# Reading a nanobody interface with SdhE, one substitution at a time

The target is the FAD assembly factor SdhE.

Target sequence: MDRDTRLKRLRFRAWHRGTKEADLLVGGYFDQLAAGWSDAEIDWFETLLEEQDVDIMAWALGSQPVPPQWQGPMMDRLRQLDYIPVEK

Starting nanobody, numbered sequentially along the chain: QGQLVESGGGLVQPGGSLRLSCADAGDTSNILLMAWYRQAPGKERELVARITDDGDTNYADFVKGRFTISRDNAKSTLYLQMNSLKPEDTAMYYCARLKFVRRPDKLLMYWGQGTRVTVSA

The predicted pose of the binder on its target:
């Protein structure tokens, strides 16, 4: 499967989580960052999407500690929240 | 939408302390988290500390143990107690809030104007 087709499938999964909060956070993260991802970073994100949204949101917002398997630069960036649009 | 106003910055010697405050007179509903970020000249803005709506706190590795984030019960005022300050802590410090808003549904970051912290001998 080529990179573009893979990214289109991942974008759909990122934006169709089942709650508006999860869609906006996970989908927004993908939309802002995915164009620059390596294959390993794409693999990491694809595997993360198999986790429950309540856990992903808790890790991203900081209400639960990040499990060791998810720790690293990609999770650090998800937790920075600097990809979220600014209200003006 | 709120208006965030930071205060408490200033000039302090290494090893000193400052307490930053951030007041929001606006609507405090639907806040997912509140946070302090900082930006030194020529550097990217970086997260310093955050507190979730449920009260869980997280700190960047570089500040853990020296700073304490807190808020009042109404979530209208956010604080950052900064101890053992170092020259590398010199930056503009920004208050931020992440909100989920409706009509249309959005996640939005709200930022204050910043308060300057300078740590020098």
């Amino acid at each position: 499967m080529d990179r573009d087709t893979r990214l289109k499938r991942l974008r759909f999964r990122a934006w169709h989580r089942g709650t508006k909060e999860a869609d906006l956070l996970v989908g927004g993260y993908f939309d802002q960052l995915a164009a620059g991802w390596s294959d390993a970073e794409i693999d990491w994100f694809e595997t993360l999407l198999e986790e429950q949204d309540v856990d992903i949101m808790a890790w991203a917002l900081g209400s639960q500690p990040v499990p060791p398997q998810w720790q690293g630069p990609m999770m650090d960036r998800l937790r920075q929240l600097d990809y979220i649009p600014v209200e003006k | 939408q709120g208006q965030l106003v930071e205060s408490g910055g200033g000039l302090v010697q290494p090893g000193g302390s400052l307490r930053l405050s951030c007041a929001d007179a606006g609507d405090t509903s639907n806040i997912l988290l509140m946070a302090w970020y900082r930006q030194a000249p020529g550097k990217e803005r970086e997260l310093v500390a955050r507190i979730t709506d449920d009260g869980d706190t997280n700190y960047a590795d570089f500040v853990k143990g020296r700073f304490t984030i807190s808020r009042d019960n109404a979530k209208s005022t956010l604080y950052l107690q900064m101890n053992s300050l170092k020259p590398e802590d010199t930056a503009m410090y920004y208050c931020a809030r992440l909100k989920f808003v409706r009509r249309p549904d959005k996640l939005l970051m709200y930022w204050g104007q910043g308060t300057r912290v300078t740590v020098s001998a």

Every structure here, like every gain, loss or tie, is computed rather than measured.

## CDR1 and CDR2 around target L61

What does L33H do in the binder's CDR1 loop?

Prediction: The variant ranks far worse than the starting design, which remains the incumbent, the best design so far. Binder L33 rests against target L61 and L81, whereas with histidine the complex cannot be modelled with confidence. A polar ring is probably a poor partner for these two greasy side chains.

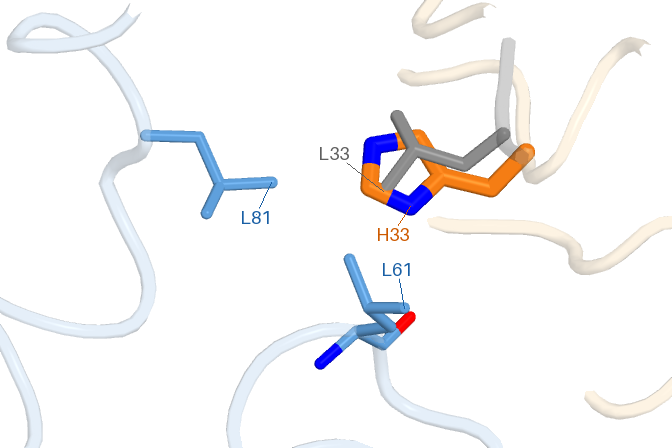
L33H beside target L61 and L81, with the old side chain in gray, the new one in orange and target residues in blue. The close-ups each come from a single predicted structure, whose polar contacts are dashed; the text goes by what most predictions agree on, which may be fewer bonds.

How does T52M fare in CDR2?

Prediction: Predicted affinity falls steeply. The binder's threonine lies against target loop residues G62 and S63, and the methionine variant finds no reliable placement. Glycine has no side chain and lets a partner come close to the backbone, so there may be too little room for a long methionine.

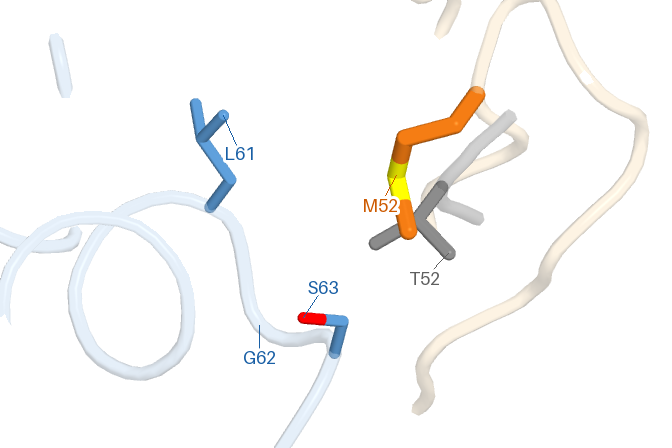
T52M with target L61, G62 and S63.

## CDR3 along target I84 and K20

What follows from M109A in CDR3?

Prediction: This design is predicted to bind far worse. Binder M109 touches target I84 with its side chain, while its backbone hydrogen-bonds to the backbone of target P85 and E87. Alanine could in principle make the same bonds, yet no convincing complex emerges. The long side chain may be what holds this stretch in position.

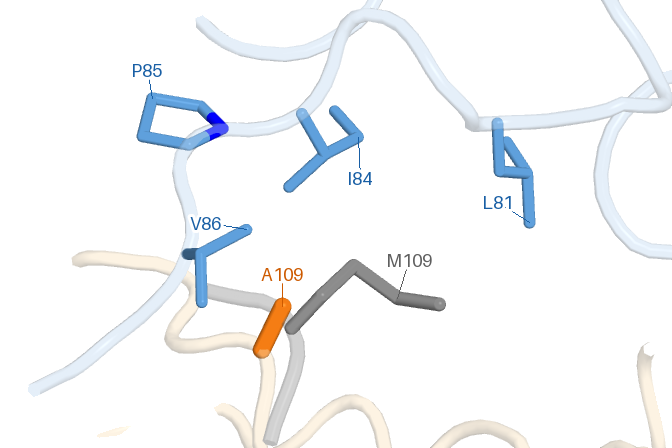
M109A laid onto the incumbent's pose, with target L81, I84, P85 and V86.

Where does L98F, in the same loop, place the design?

Prediction: It ranks far worse than the incumbent. Binder L98 also leans on target I84, and with phenylalanine the binding arrangement becomes uncertain. Both residues are hydrophobic, which points to shape as the problem: a broad, rigid ring may not fit where leucine does.

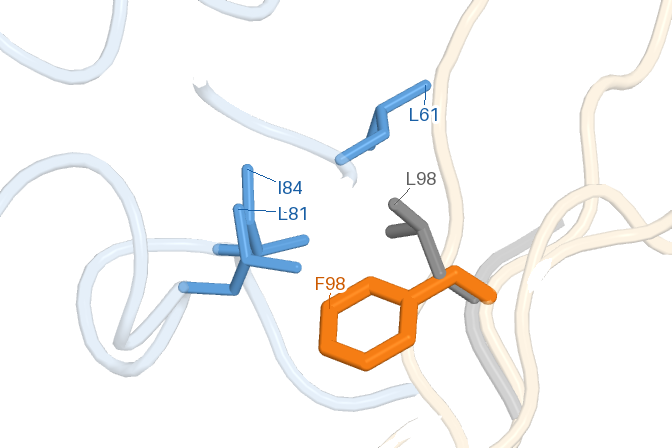
L98F laid onto the incumbent's pose, with target L61, L81 and I84.

What is the effect of D105M, midway through CDR3?

Prediction: Predicted affinity is lower. Binder D105 sits against target K20, on a helix, while the methionine variant has no dependable pose. Although the original contact is not modelled as a salt bridge, an acid beside a lysine is plausibly useful, and methionine gives up that charge.

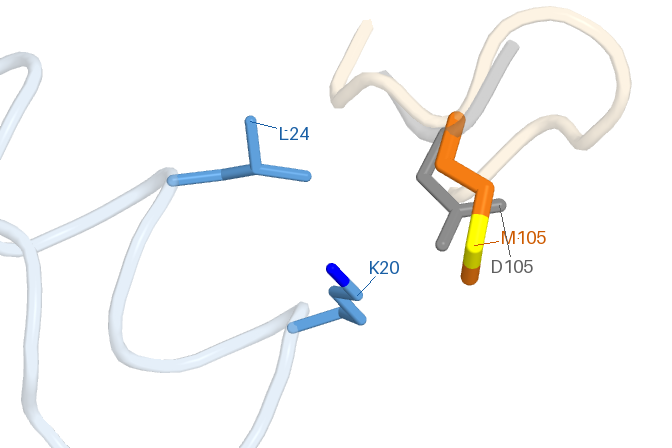
D105M near target K20 and L24.

## CDR2 against target G62 and S63

What happens with D56S in CDR2?

Prediction: Predicted affinity rises, and the variant becomes the incumbent. Serine keeps the contact that aspartate makes with target S63, and nearby binder T52 now reaches target L61 as well. A smaller, uncharged residue may let CDR2 settle more snugly against a target loop that has no charge here to pair with an acid.

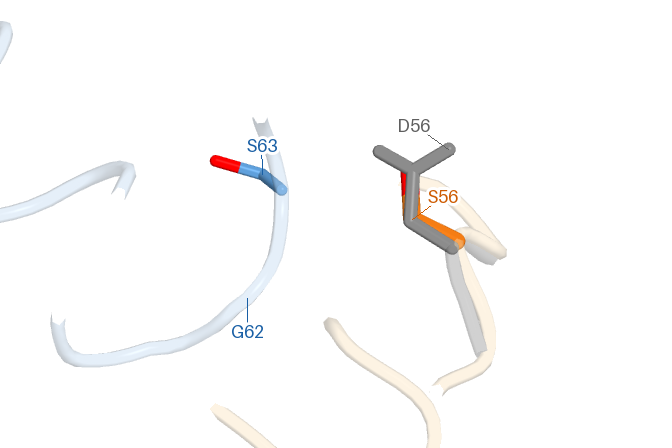
D56S beside target G62 and S63.

With S56 in place, how does T52N compare?

Prediction: The design ranks worse. Binder T52 contacts target L61, G62 and S63. Asparagine donates a hydrogen bond to the backbone of target L61, but of the packing it retains only the contact with S63. Threonine's compact fit appears to be worth more than the added bond.

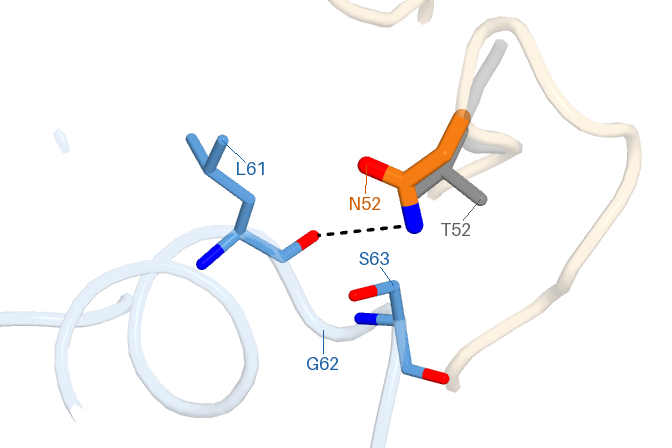
T52N alongside target L61, G62 and S63.

## CDR3 between target K20 and E87

What does L108I change in CDR3?

Prediction: The ranking is about the same, so the incumbent keeps leucine. Binder L108 touches target P85 and E87, and isoleucine touches only E87. Losing the proline contact has no evident cost, which suggests some latitude in the shape of this hydrophobic side chain.

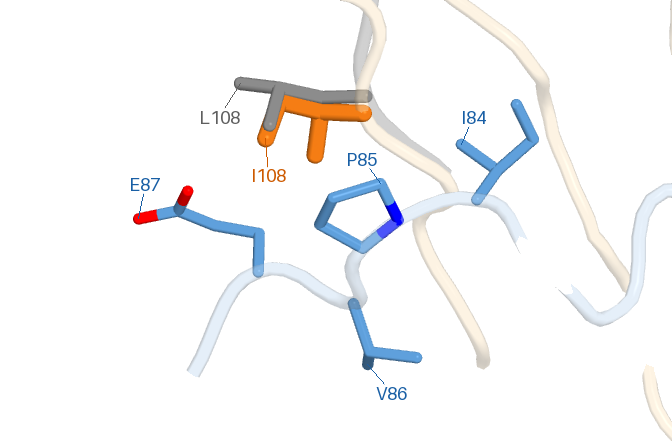
L108I with target I84, P85, V86 and E87.

How does the binder respond to D105W?

Prediction: It is predicted to bind worse. Tryptophan lies against target K20 just as aspartate does, so simply touching the lysine is not enough. Methionine and tryptophan are both larger, neutral and more hydrophobic than aspartate, and the two trials hint that this position prefers a small, acidic residue.

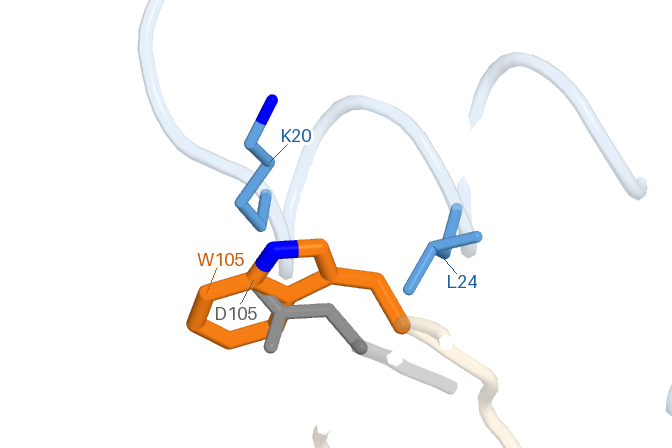
D105W near target K20 and L24.

What about P104R, one position earlier in CDR3?

Prediction: This variant ranks better and takes over as the incumbent, carrying D56S with it. The binder's proline has no persistent contact with the target, whereas arginine forms a salt bridge with target E87. Its reach and positive charge probably account for the gain, although removing proline may also free the loop to adjust.

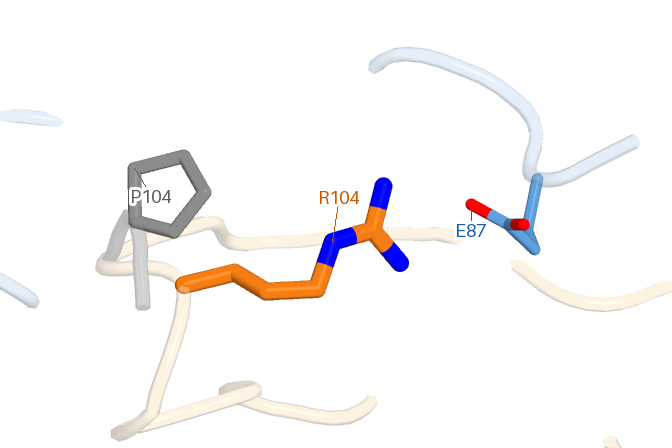
P104R with target E87.

## CDR2 and CDR3 near target S63, L81 and L24

Back in CDR2, what comes of D54K?

Prediction: Predicted affinity falls. Binder D54 only grazes target S63, and lysine makes no lasting contact at all. Elsewhere, binder R50 stops packing against target R79. Reversing the charge may unsettle a region where two arginines already lie close together, though the link is indirect.

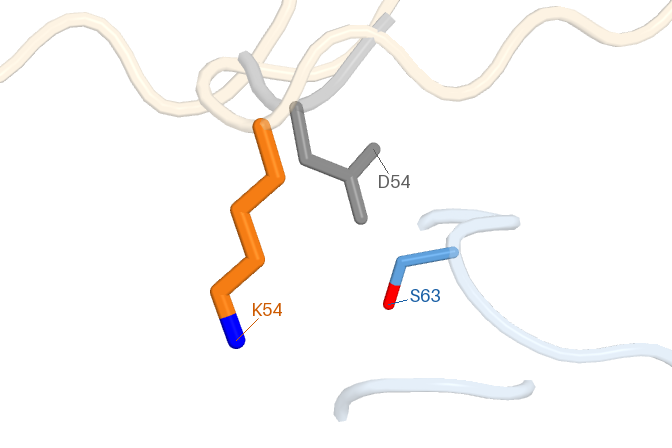
D54K near target S63.

How does M109V play out in CDR3?

Prediction: The result ranks far worse. In the incumbent, binder M109 reaches target L81 and keeps its backbone hydrogen bonds to target P85 and E87. With valine, no trustworthy pose is found. Alanine and valine are both nonpolar but shorter, so methionine's length and flexibility seem to matter beyond hydrophobicity alone.

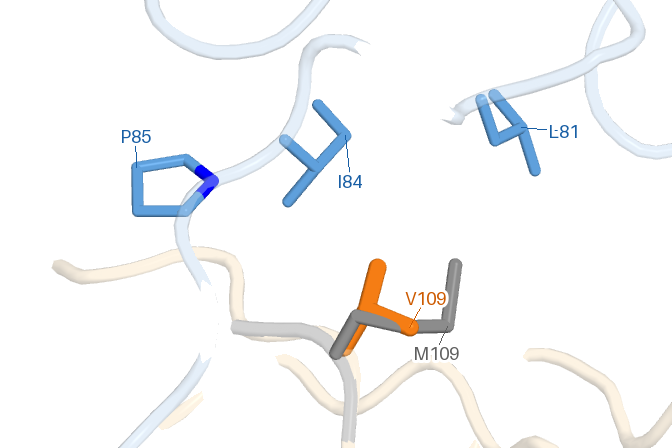
M109V with target L81, I84 and P85.

What does K106G do to the same loop?

Prediction: Predicted affinity falls sharply. Binder residue 106 just brushes target L24, whether it is lysine or glycine, so the contacts do not explain the result. One possibility is that glycine's backbone freedom loosens the CDR3 shape that presents the neighbouring residues to the target.

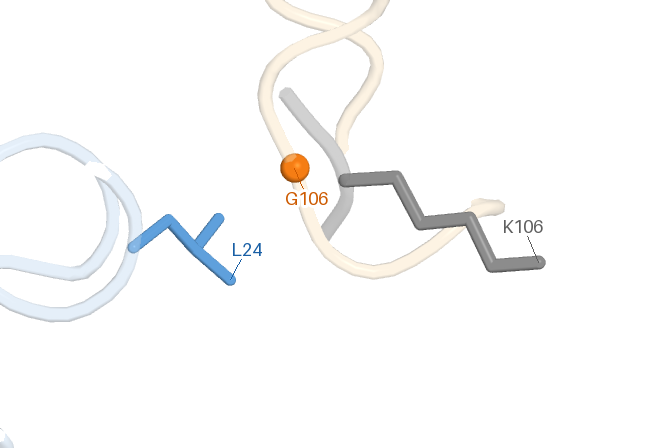
K106G near target L24.

## CDR2 between target S63 and R79

Where does S56R stand against the incumbent?

Prediction: It ranks worse, and serine stays. Arginine preserves the packing on target S63 and adds a hydrogen bond to that residue's backbone. The cost of confining a long, charged side chain beside this loop may exceed what the bond returns.

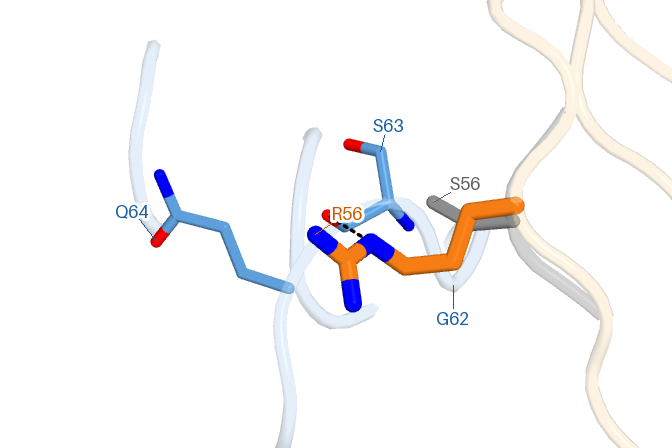
S56R with target G62, S63 and Q64.

What is the outcome of R50N, at the start of CDR2?

Prediction: The variant is predicted to bind worse. Binder R50 hydrogen-bonds to the backbone of target A60, L61 and R79, and lies against the latter two. Asparagine only skims L61. Binder N58 gains a hydrogen bond to target R79, while binder T52 loses its contact with target G62. Arginine's ability to span several backbone oxygens seems to outweigh any repulsion from target R79.

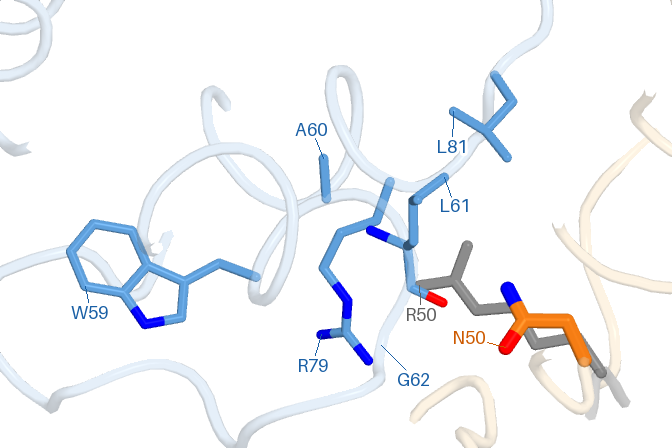
R50N among target W59, A60, L61, G62, R79 and L81.

How does N58E affect the other end of CDR2?

Prediction: Predicted affinity is higher, and N58E joins D56S and P104R in the incumbent. The binder's asparagine rests on target G62, whereas glutamate forms a salt bridge with target R79. Some contacts disappear: binder L33 no longer packs against target L61 and L81, and binder framework residue Y37 loses its hydrogen bond to the backbone of target Q80. The charge pair apparently more than compensates, perhaps partly by easing the repulsion between target R79 and binder R50.

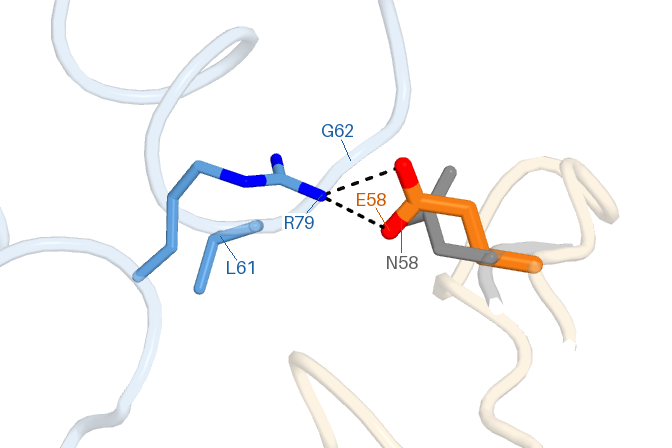
N58E with target L61, G62 and R79.

On this background, what does S56A bring?

Prediction: Predicted affinity is essentially unchanged, and S56 is retained. The binder's serine now both touches target S63 and hydrogen-bonds to its backbone, while alanine keeps only the packing. The hydroxyl therefore looks dispensable. Taken with aspartate and arginine, this suggests that being small and uncharged is what counts here.

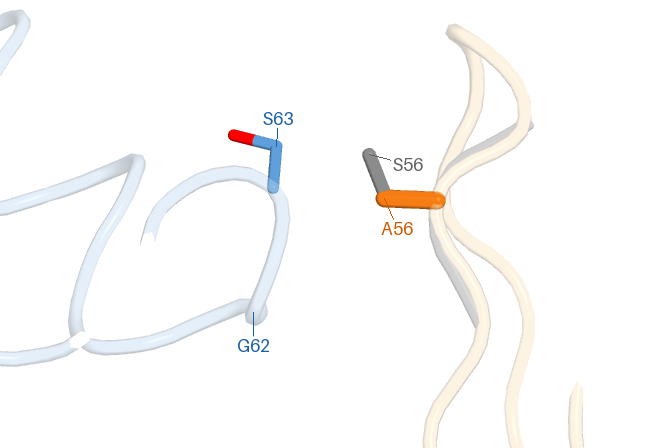
S56A beside target G62 and S63.

With E58 present, how does R50S fare?

Prediction: The design ranks far worse. Serine makes only glancing contact with target L61, giving up arginine's hydrogen bonds to the backbone of target A60, L61 and R79, and binder T52 loses its contact with target G62. Binder L33 regains target L61 and L81, and binder Y37 bonds to target Q80 again, without rescuing the design. Like asparagine, serine is probably too short to do arginine's job.

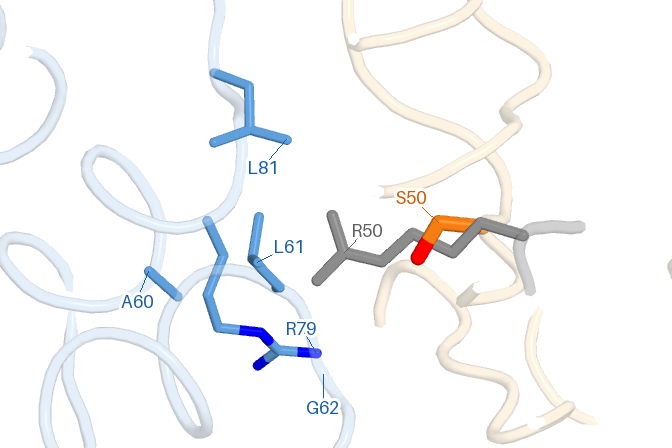
R50S among target A60, L61, G62, R79 and L81.

What happens when CDR2 takes D54I?

Prediction: The variant ranks about level with the incumbent, which keeps aspartate. Isoleucine turns a faint touch on target S63 into real packing, but binder T52 loses its contact with target L61, and the two effects may cancel. The negative charge seems unnecessary here, so the earlier loss with D54K may have more to do with adding lysine than with removing aspartate.

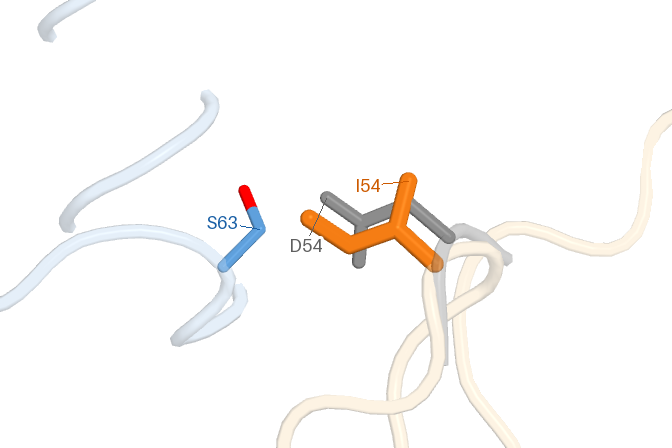
D54I near target S63.

## The whole interface

The best design overall carries D56S, N58E and P104R. It ranks far better than the start, and its interface is predicted with confidence.

Final sequence: QGQLVESGGGLVQPGGSLRLSCADAGDTSNILLMAWYRQAPGKERELVARITDDGSTEYADFVKGRFTISRDNAKSTLYLQMNSLKPEDTAMYYCARLKFVRRRDKLLMYWGQGTRVTVSA

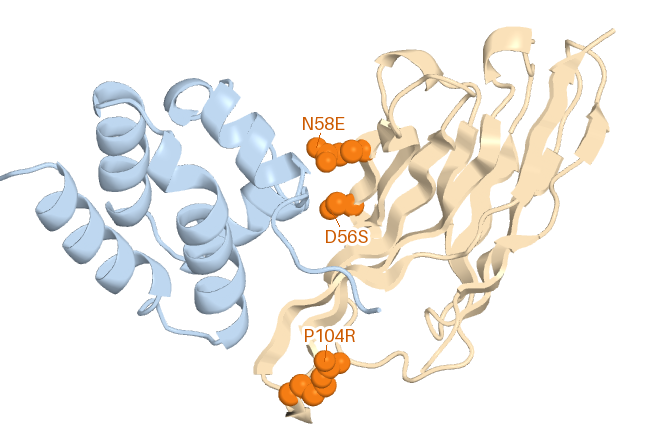
The final complex, with the target in pale blue, the binder in pale orange and the side chains that differ from the start as orange spheres.

## What SdhE wants from a binder

In CDR2, the predictions favor an arginine at binder position 50, long enough to hydrogen-bond to the backbone of target A60, L61 and R79, together with a glutamate at 58 to pair with the R79 side chain. Against the target's G62 and S63 they favor compact, neutral residues: threonine at 52, and serine or alanine at 56.

In CDR3, they favor hydrophobic side chains of particular shapes. Leucine suits binder position 98, against target I84. Methionine suits 109, where it reaches target L81 and V86 while its backbone pairs with target P85 and E87. Around these, the preferred binder residues are charged: arginine at 104 for target E87, aspartate at 105 and lysine at 106, although the last two make no firm target contact in the final model. Binder F100 and L107 cover the target helix around L24, binder R102 forms a salt bridge with target E21, and binder Y110 and W111 touch target E87 and V86 respectively, but no trial tests these positions.

The predictions argue against shortening binder R50 or M109, enlarging T52 or L98, placing a charged residue at 56 or a large hydrophobic one at 105, and introducing histidine at 33, lysine at 54 or glycine at 106. Isoleucine is tolerated at 54 and 108 without a gain. An extra hydrogen bond at 52 or 56 does not make up for a bulkier side chain. The modelled gains come with a small, neutral residue beside target S63 and with opposite charges facing target R79 and E87.